User: Which surface of the target, a putative transcriptional regulatory protein from Gammaproteobacteria, does this 73-residue minibinder cover?

Target: MTQYYFNGCIINQEIIFNANMNELRPLAGDGECISLNAPTARCLLLLLQNCGKVISRDEFLAAVWETRGVVVSQNTFYQNISLLRKSLVKAGLSEDIIITVRQKGFSVAPNTLVISSL

Starting binder: DEFIKEIRKAMESAIRRARKKGEKYAPFEFQTPGGKKFLLVNPLSDPDESPKEITEKAIKTLLKFIKILEKEQ

Advisor: It covers the edge of the target's last strand and the hydrophobic patch beside it. In the binder's second strand, V41, L39 and K37 form backbone hydrogen bonds with target V114, S116 and L118. The binder's second helix lies across target I10, I16, L27 and I115, while its first strand reaches target C51, G52 and P110. All structures and binding outcomes here are computed rather than measured.

User: Does the binder mutation F65L improve complementarity with the target?

Advisor: No, predicted binding is far worse. From the second helix, F65 reaches target C9, I10, I16 and I115 through S117. Leucine keeps only I10 and I115, so it probably underfills the space the ring occupies. The starting design remains the reference, meaning the best so far, on which each step builds.

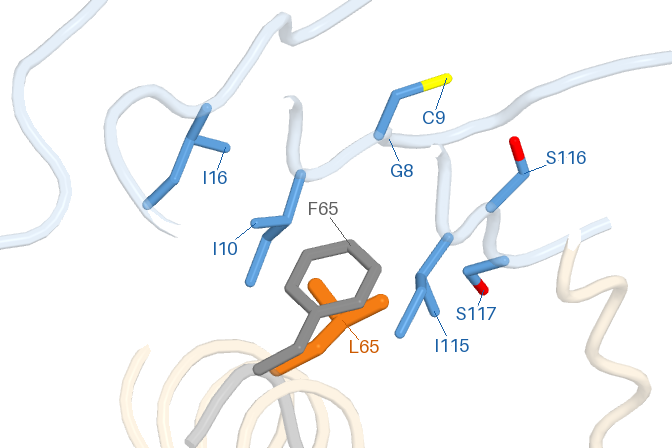
F65L near target I10, I16 and I115, with the old side chain gray, the new one orange and target residues blue. The close-ups each come from a single predicted structure, whose polar contacts are dashed; the text counts only contacts that most of the models share.

User: Are K37R, L40E and K64H together likely to hurt the interaction?

Advisor: Yes, they are predicted to hurt it badly, and the binder has no reliable placement. In the reference, binder K37 pairs with target L118, L40 rests against target I115, and K64 grazes target L27. Burying a glutamate beside I115 is a plausible cause, though this step cannot separate the mutations.

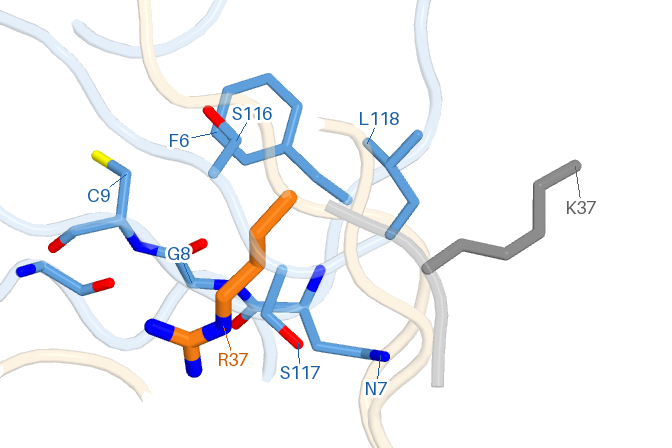
K37R near target S117 and L118, with the variant laid onto the reference pose.

User: Is K37R with N42L and F65Y better, worse or the same as the reference?

Advisor: Worse, by prediction. On the binder strand, R37 keeps the backbone bond to target L118, and position 42 still only brushes target L113. Y65 retains target I10 but leaves I16 and the last strand for Q13 and L27, while binder L62 loses target I115. The added hydroxyl may suit the hydrophobic patch poorly, but its effect is not isolated.

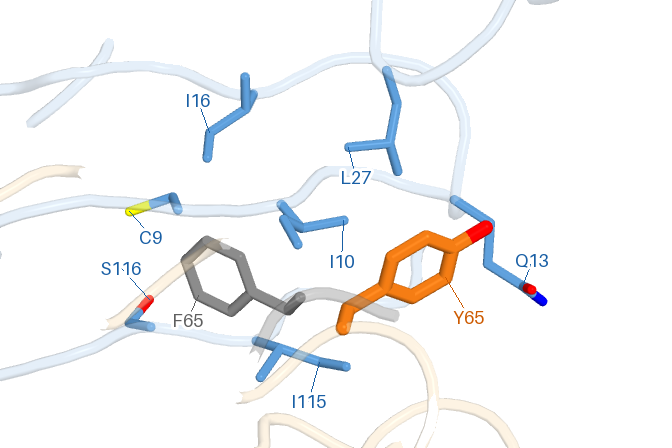
F65Y among target I10, Q13, L27 and I115.

User: Does L39R improve the fit?

Advisor: No, modelled binding is about unchanged. Arginine preserves this strand position's backbone bond to target S116 and its contact with L118, and adds a hydrogen bond to target Y4. That bond may only repay the cost of ordering a flexible side chain. The reference keeps L39.

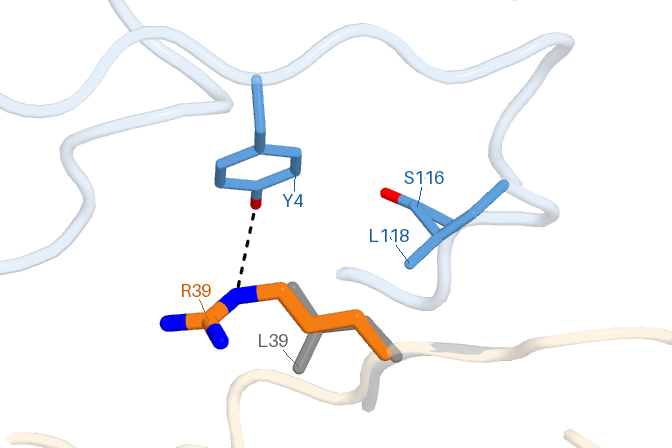
L39R beside target Y4, S116 and L118.

User: Is combining Y25I, K36R and S45G likely to hurt?

Advisor: Yes, predicted binding worsens. Binder Y25 lies against target C51, G52 and P110 and hydrogen-bonds to the A109 backbone, whereas I25 makes no lasting contact in this variant. Glycine at loop position 45 gives up target P110 and only skims N111. Position 36 stays disengaged. Glycine could loosen the loop, but this step alone cannot assign blame.

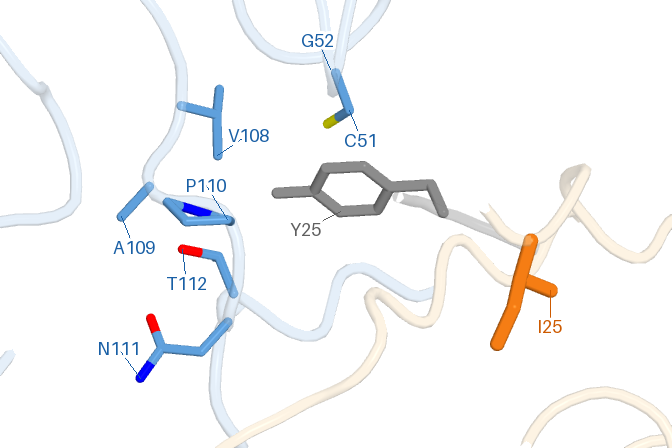
Y25I near target C51, G52, A109 and P110.

User: How does E29R compare with the reference?

Advisor: About the same in the predictions. This first-strand residue trades contact with target L118 for target Y4. Since reversing the charge matters so little, the site seems to have no strong electrostatic preference. E29 stays.

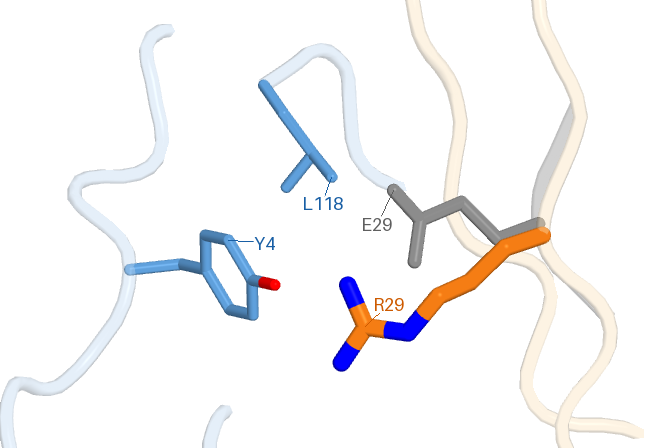
E29R with target Y4 and L118.

User: Does K36Q improve complementarity?

Advisor: No, expected binding is essentially unchanged. K36, in the second strand, has no steady partner on the target. Glutamine gains a hydrogen bond to target S117, while binder L39 loses touch with target L118. These changes may offset each other, or water may compete for the new bond. The mutation is not kept.

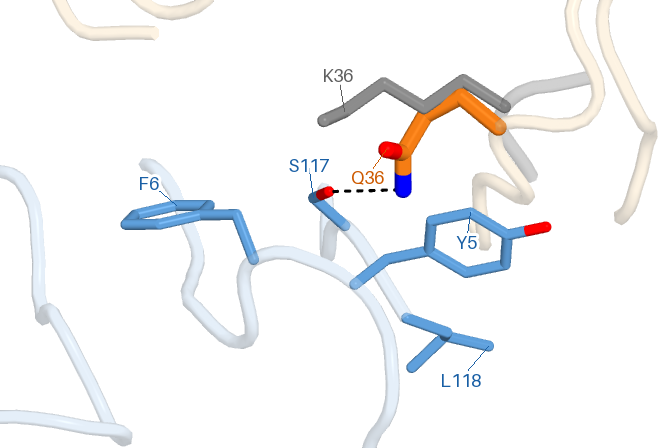
K36Q near target F6, S117 and L118.

User: Is L39A likely to weaken the interaction?

Advisor: No, it is predicted to stay about the same. Alanine loses the contact with target L118 but retains the backbone bond to S116. Together with L39R, this suggests that the backbone matters more here than the side chain. The reference is unchanged.

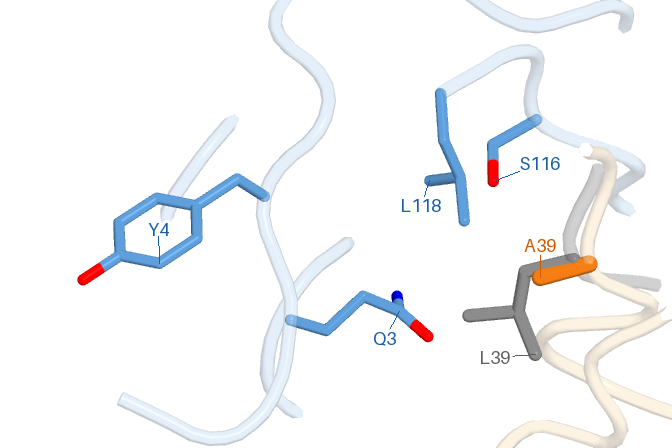
L39A beside target Y4, S116 and L118.

User: Is the L39Y, P43A and L69T variant better, worse or the same?

Advisor: Far worse, with no dependable predicted arrangement. In the reference, L39 pairs with target S116, P43 nestles against target N111, T112 and L113, and helix residue L69 lightly touches target S117. Position 39 accepts both arginine and alanine, so suspicion leans toward the lost proline or the more polar, less helix-friendly threonine, without clearing tyrosine.

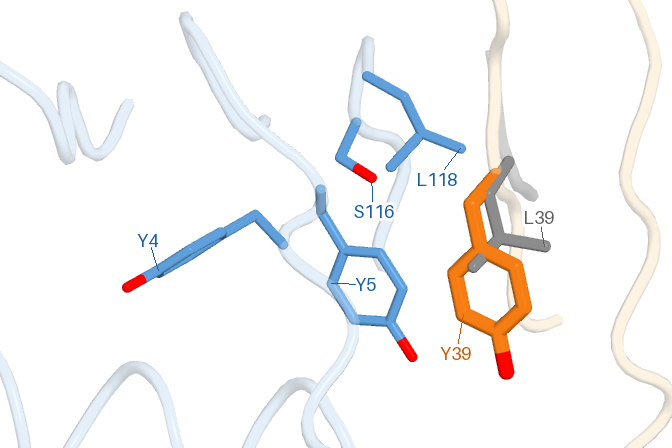
L39Y near target Y4, Y5, S116 and L118.

User: Does L39P make a better match to the target?

Advisor: No, predicted binding falls sharply, and the complex cannot be placed with confidence. L39 pairs with target S116 through its backbone. Proline lacks the amide hydrogen and restricts backbone shape, so it probably disrupts the strand pairing that arginine and alanine preserve.

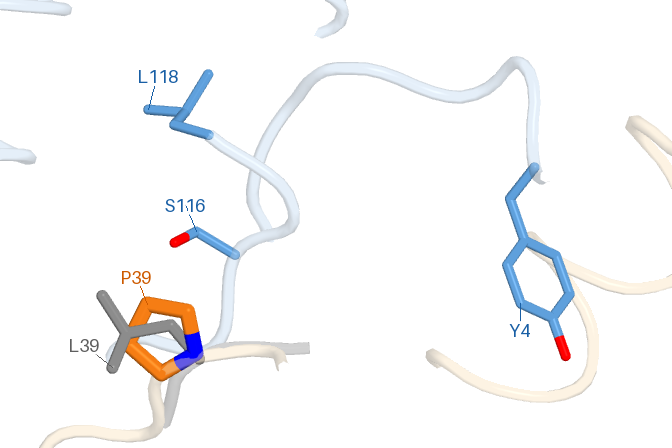
L39P beside target Y4, S116 and L118.

User: Are P43D, A58E and E72R likely to do harm?

Advisor: Yes, the predicted loss is large, and no trustworthy pose emerges. Aspartate replaces the proline lying against target N111 through L113. Glutamate puts a charge on the helix near hydrophobic target L113 and I115. E72R turns a salt bridge with target R25 into a possible repulsion. Any of these could contribute.

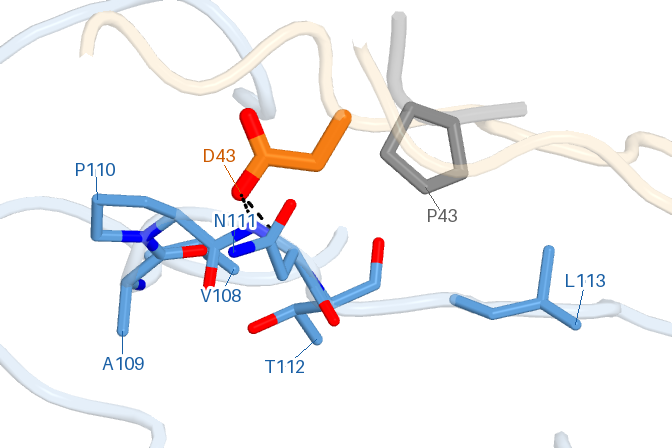
P43D near target N111, T112 and L113.

User: Where does I68V stand against the reference?

Advisor: About level in computed binding. Helix residue I68 sits against target I16 and L27, which the shorter valine scarcely reaches. This edge of the patch apparently tolerates a little less bulk. I68 stays.

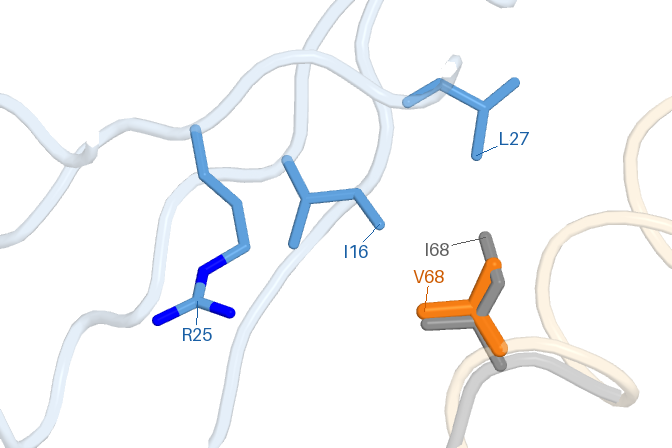
I68V with target I16, R25 and L27.

User: Does F38I improve the interface?

Advisor: No, modelled binding is far worse. Both side chains touch target S117 from the second strand. Elsewhere, binder F65 loses target C9 and L40 gains target L113. Such small shifts do not explain the drop; perhaps the ring helps brace the binder's strand against its helix.

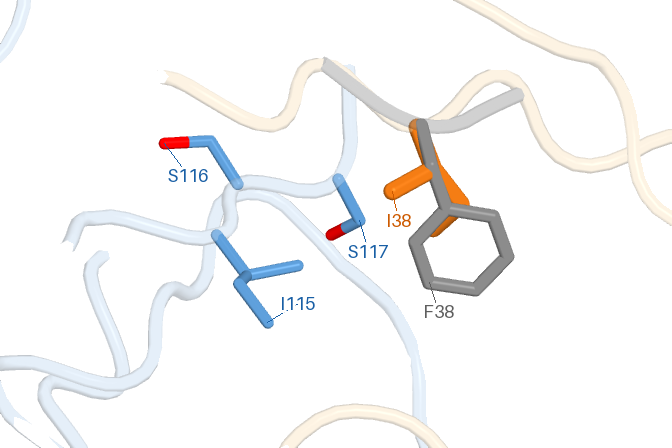
F38I beside target I115, S116 and S117.

User: Is L62V likely to hurt?

Advisor: Yes, severely, according to the prediction. Valine still meets target I115, as leucine does, while binder T61 loses target L113 and K57 gains target Q13. The contacts offer little explanation. Valine is shorter and less favorable in helices, so it may alter how this helix sits.

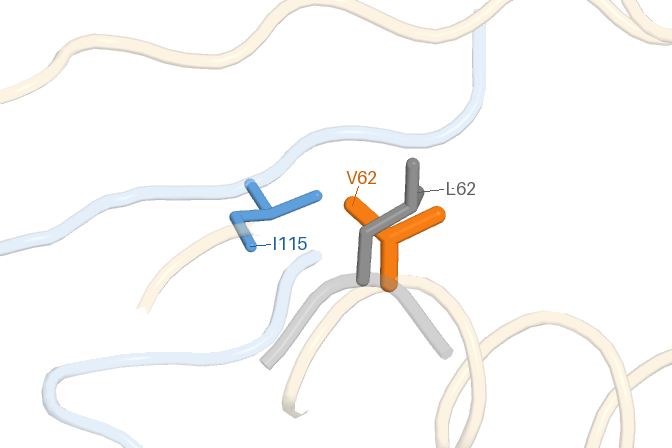
L62V next to target I115.

User: Is Y25K with P43A and A58F better, worse or the same?

Advisor: Far worse in predicted binding. Of the tyrosine's target partners, K25 keeps only C51, and of the proline's, A43 keeps only N111. F58 presses on target I115, which alanine hardly reaches, while binder T61 loses target L113. Thinner loop coverage and crowding under the helix are both possible causes.

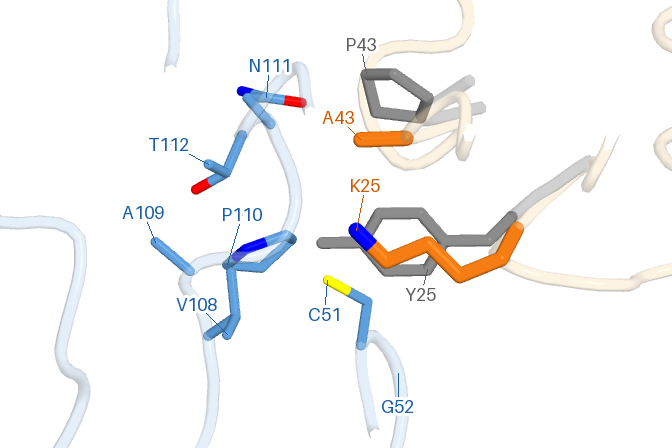
Y25K and P43A near target C51, G52, P110 and N111.

User: Does Y25I alone improve complementarity?

Advisor: Yes, predicted binding improves, and this becomes the reference. I25 keeps target C51 but gives up G52, P110 and the hydrogen bond to A109, while binder S45 gains target N111. The contacts do not readily explain the gain, though isoleucine's preference for strands may help. The earlier loss with Y25I therefore seems to involve its companions, K36R or S45G.

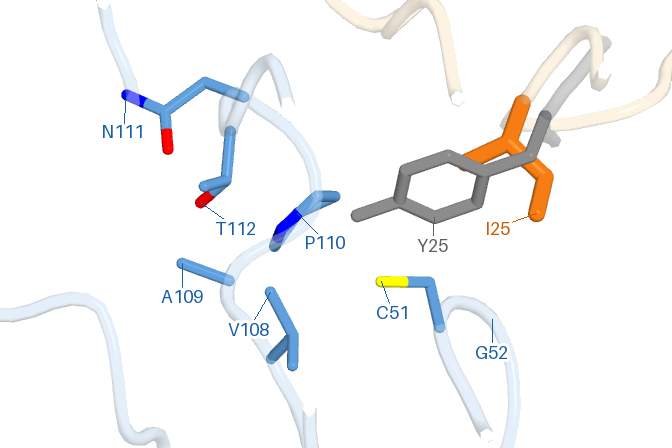
Y25I beside target C51, A109, P110 and N111.

User: Is adding K24L, L40I and N42L likely to hurt?

Advisor: No, it is predicted to help, and all three join Y25I in the reference. Loop residue L24 settles against target P110, which lysine only grazes, and I25 now reaches target G52 and P110. I40 keeps leucine's contact with target I115, while position 42 loses its faint touch on target L113. Better hydrophobic cover of P110 or a steadier strand could be responsible, but no single mutation can take the credit.

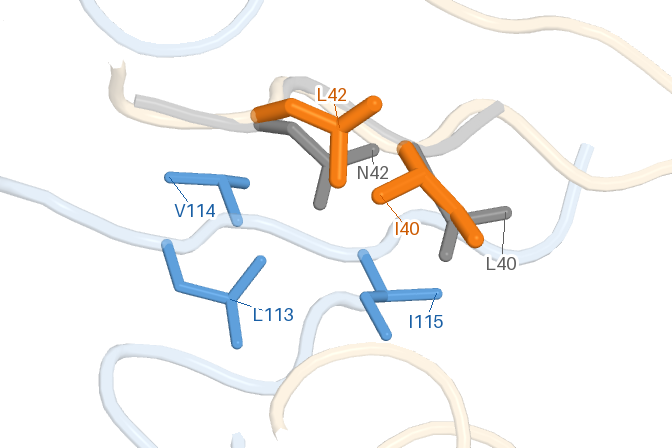
L40I and N42L along target L113, V114 and I115.

User: How do F38M, K60S and F65I together compare with this reference?

Advisor: Predicted binding is worse, and the binder shifts. M38 keeps target S117 and adds F6, while S60 loses a marginal contact with target Q13. I65 retains only target I10 from the ring's broad footprint, and binder L24 and I25 both leave target P110. Losing either phenylalanine could matter, as the single mutations at 38 and 65 suggest. The reference stands.

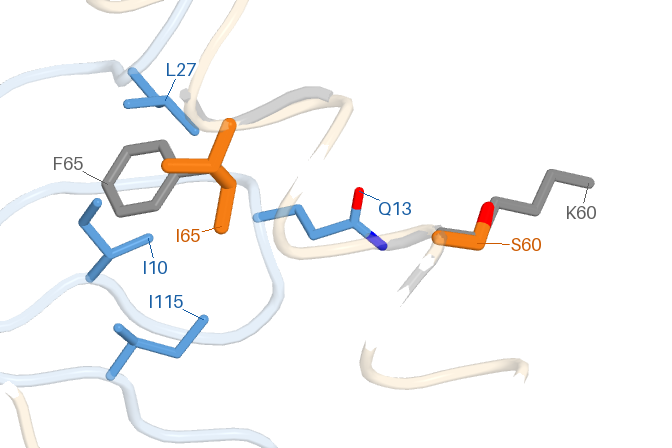
F65I and K60S near target I10, Q13, L27 and I115, with the old binder laid onto the new pose.

User: Which design comes out best overall?

Advisor: The one carrying K24L, Y25I, L40I and N42L. It is predicted to bind far better than the start, and its interface is modelled with confidence.

Final binder: DEFIKEIRKAMESAIRRARKKGELIAPFEFQTPGGKKFLIVLPLSDPDESPKEITEKAIKTLLKFIKILEKEQ

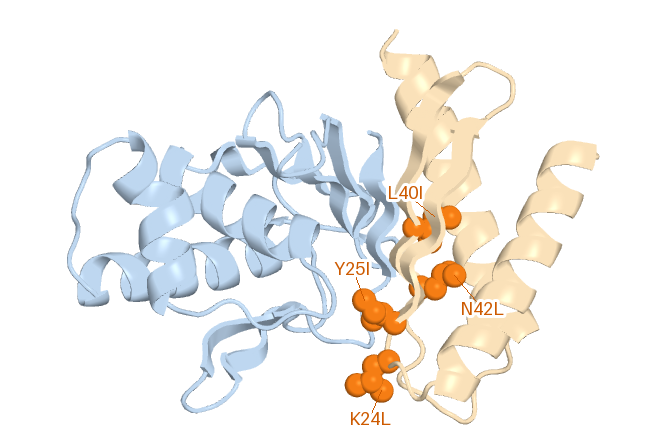
The whole final complex, with the target pale blue, the binder pale orange and side chains that differ from the start as orange spheres.

User: What does this target want from a binder?

Advisor: The predictions favor an unbroken strand pairing binder positions 37, 39 and 41 with target L118, S116 and V114. Position 39 accepts small or charged side chains, but not proline. Beside that strand, they favor phenylalanine at binder 65 to cover target I10, I16 and I115, supported by F38 and L62. Even hydrophobic replacements with smaller side chains are costly at these three positions.

Near target C51 and P110, they favor isoleucine at binder 25, with a further gain from L24, I40 and L42 as a group. Binder positions 29, 36 and 68 each tolerate the single mutation tried.

With less certainty, because the evidence comes from combined mutations, they favor keeping binder P43, S45 and the E72 salt bridge to target R25, and avoiding charges at binder 40 and 58, next to target I115.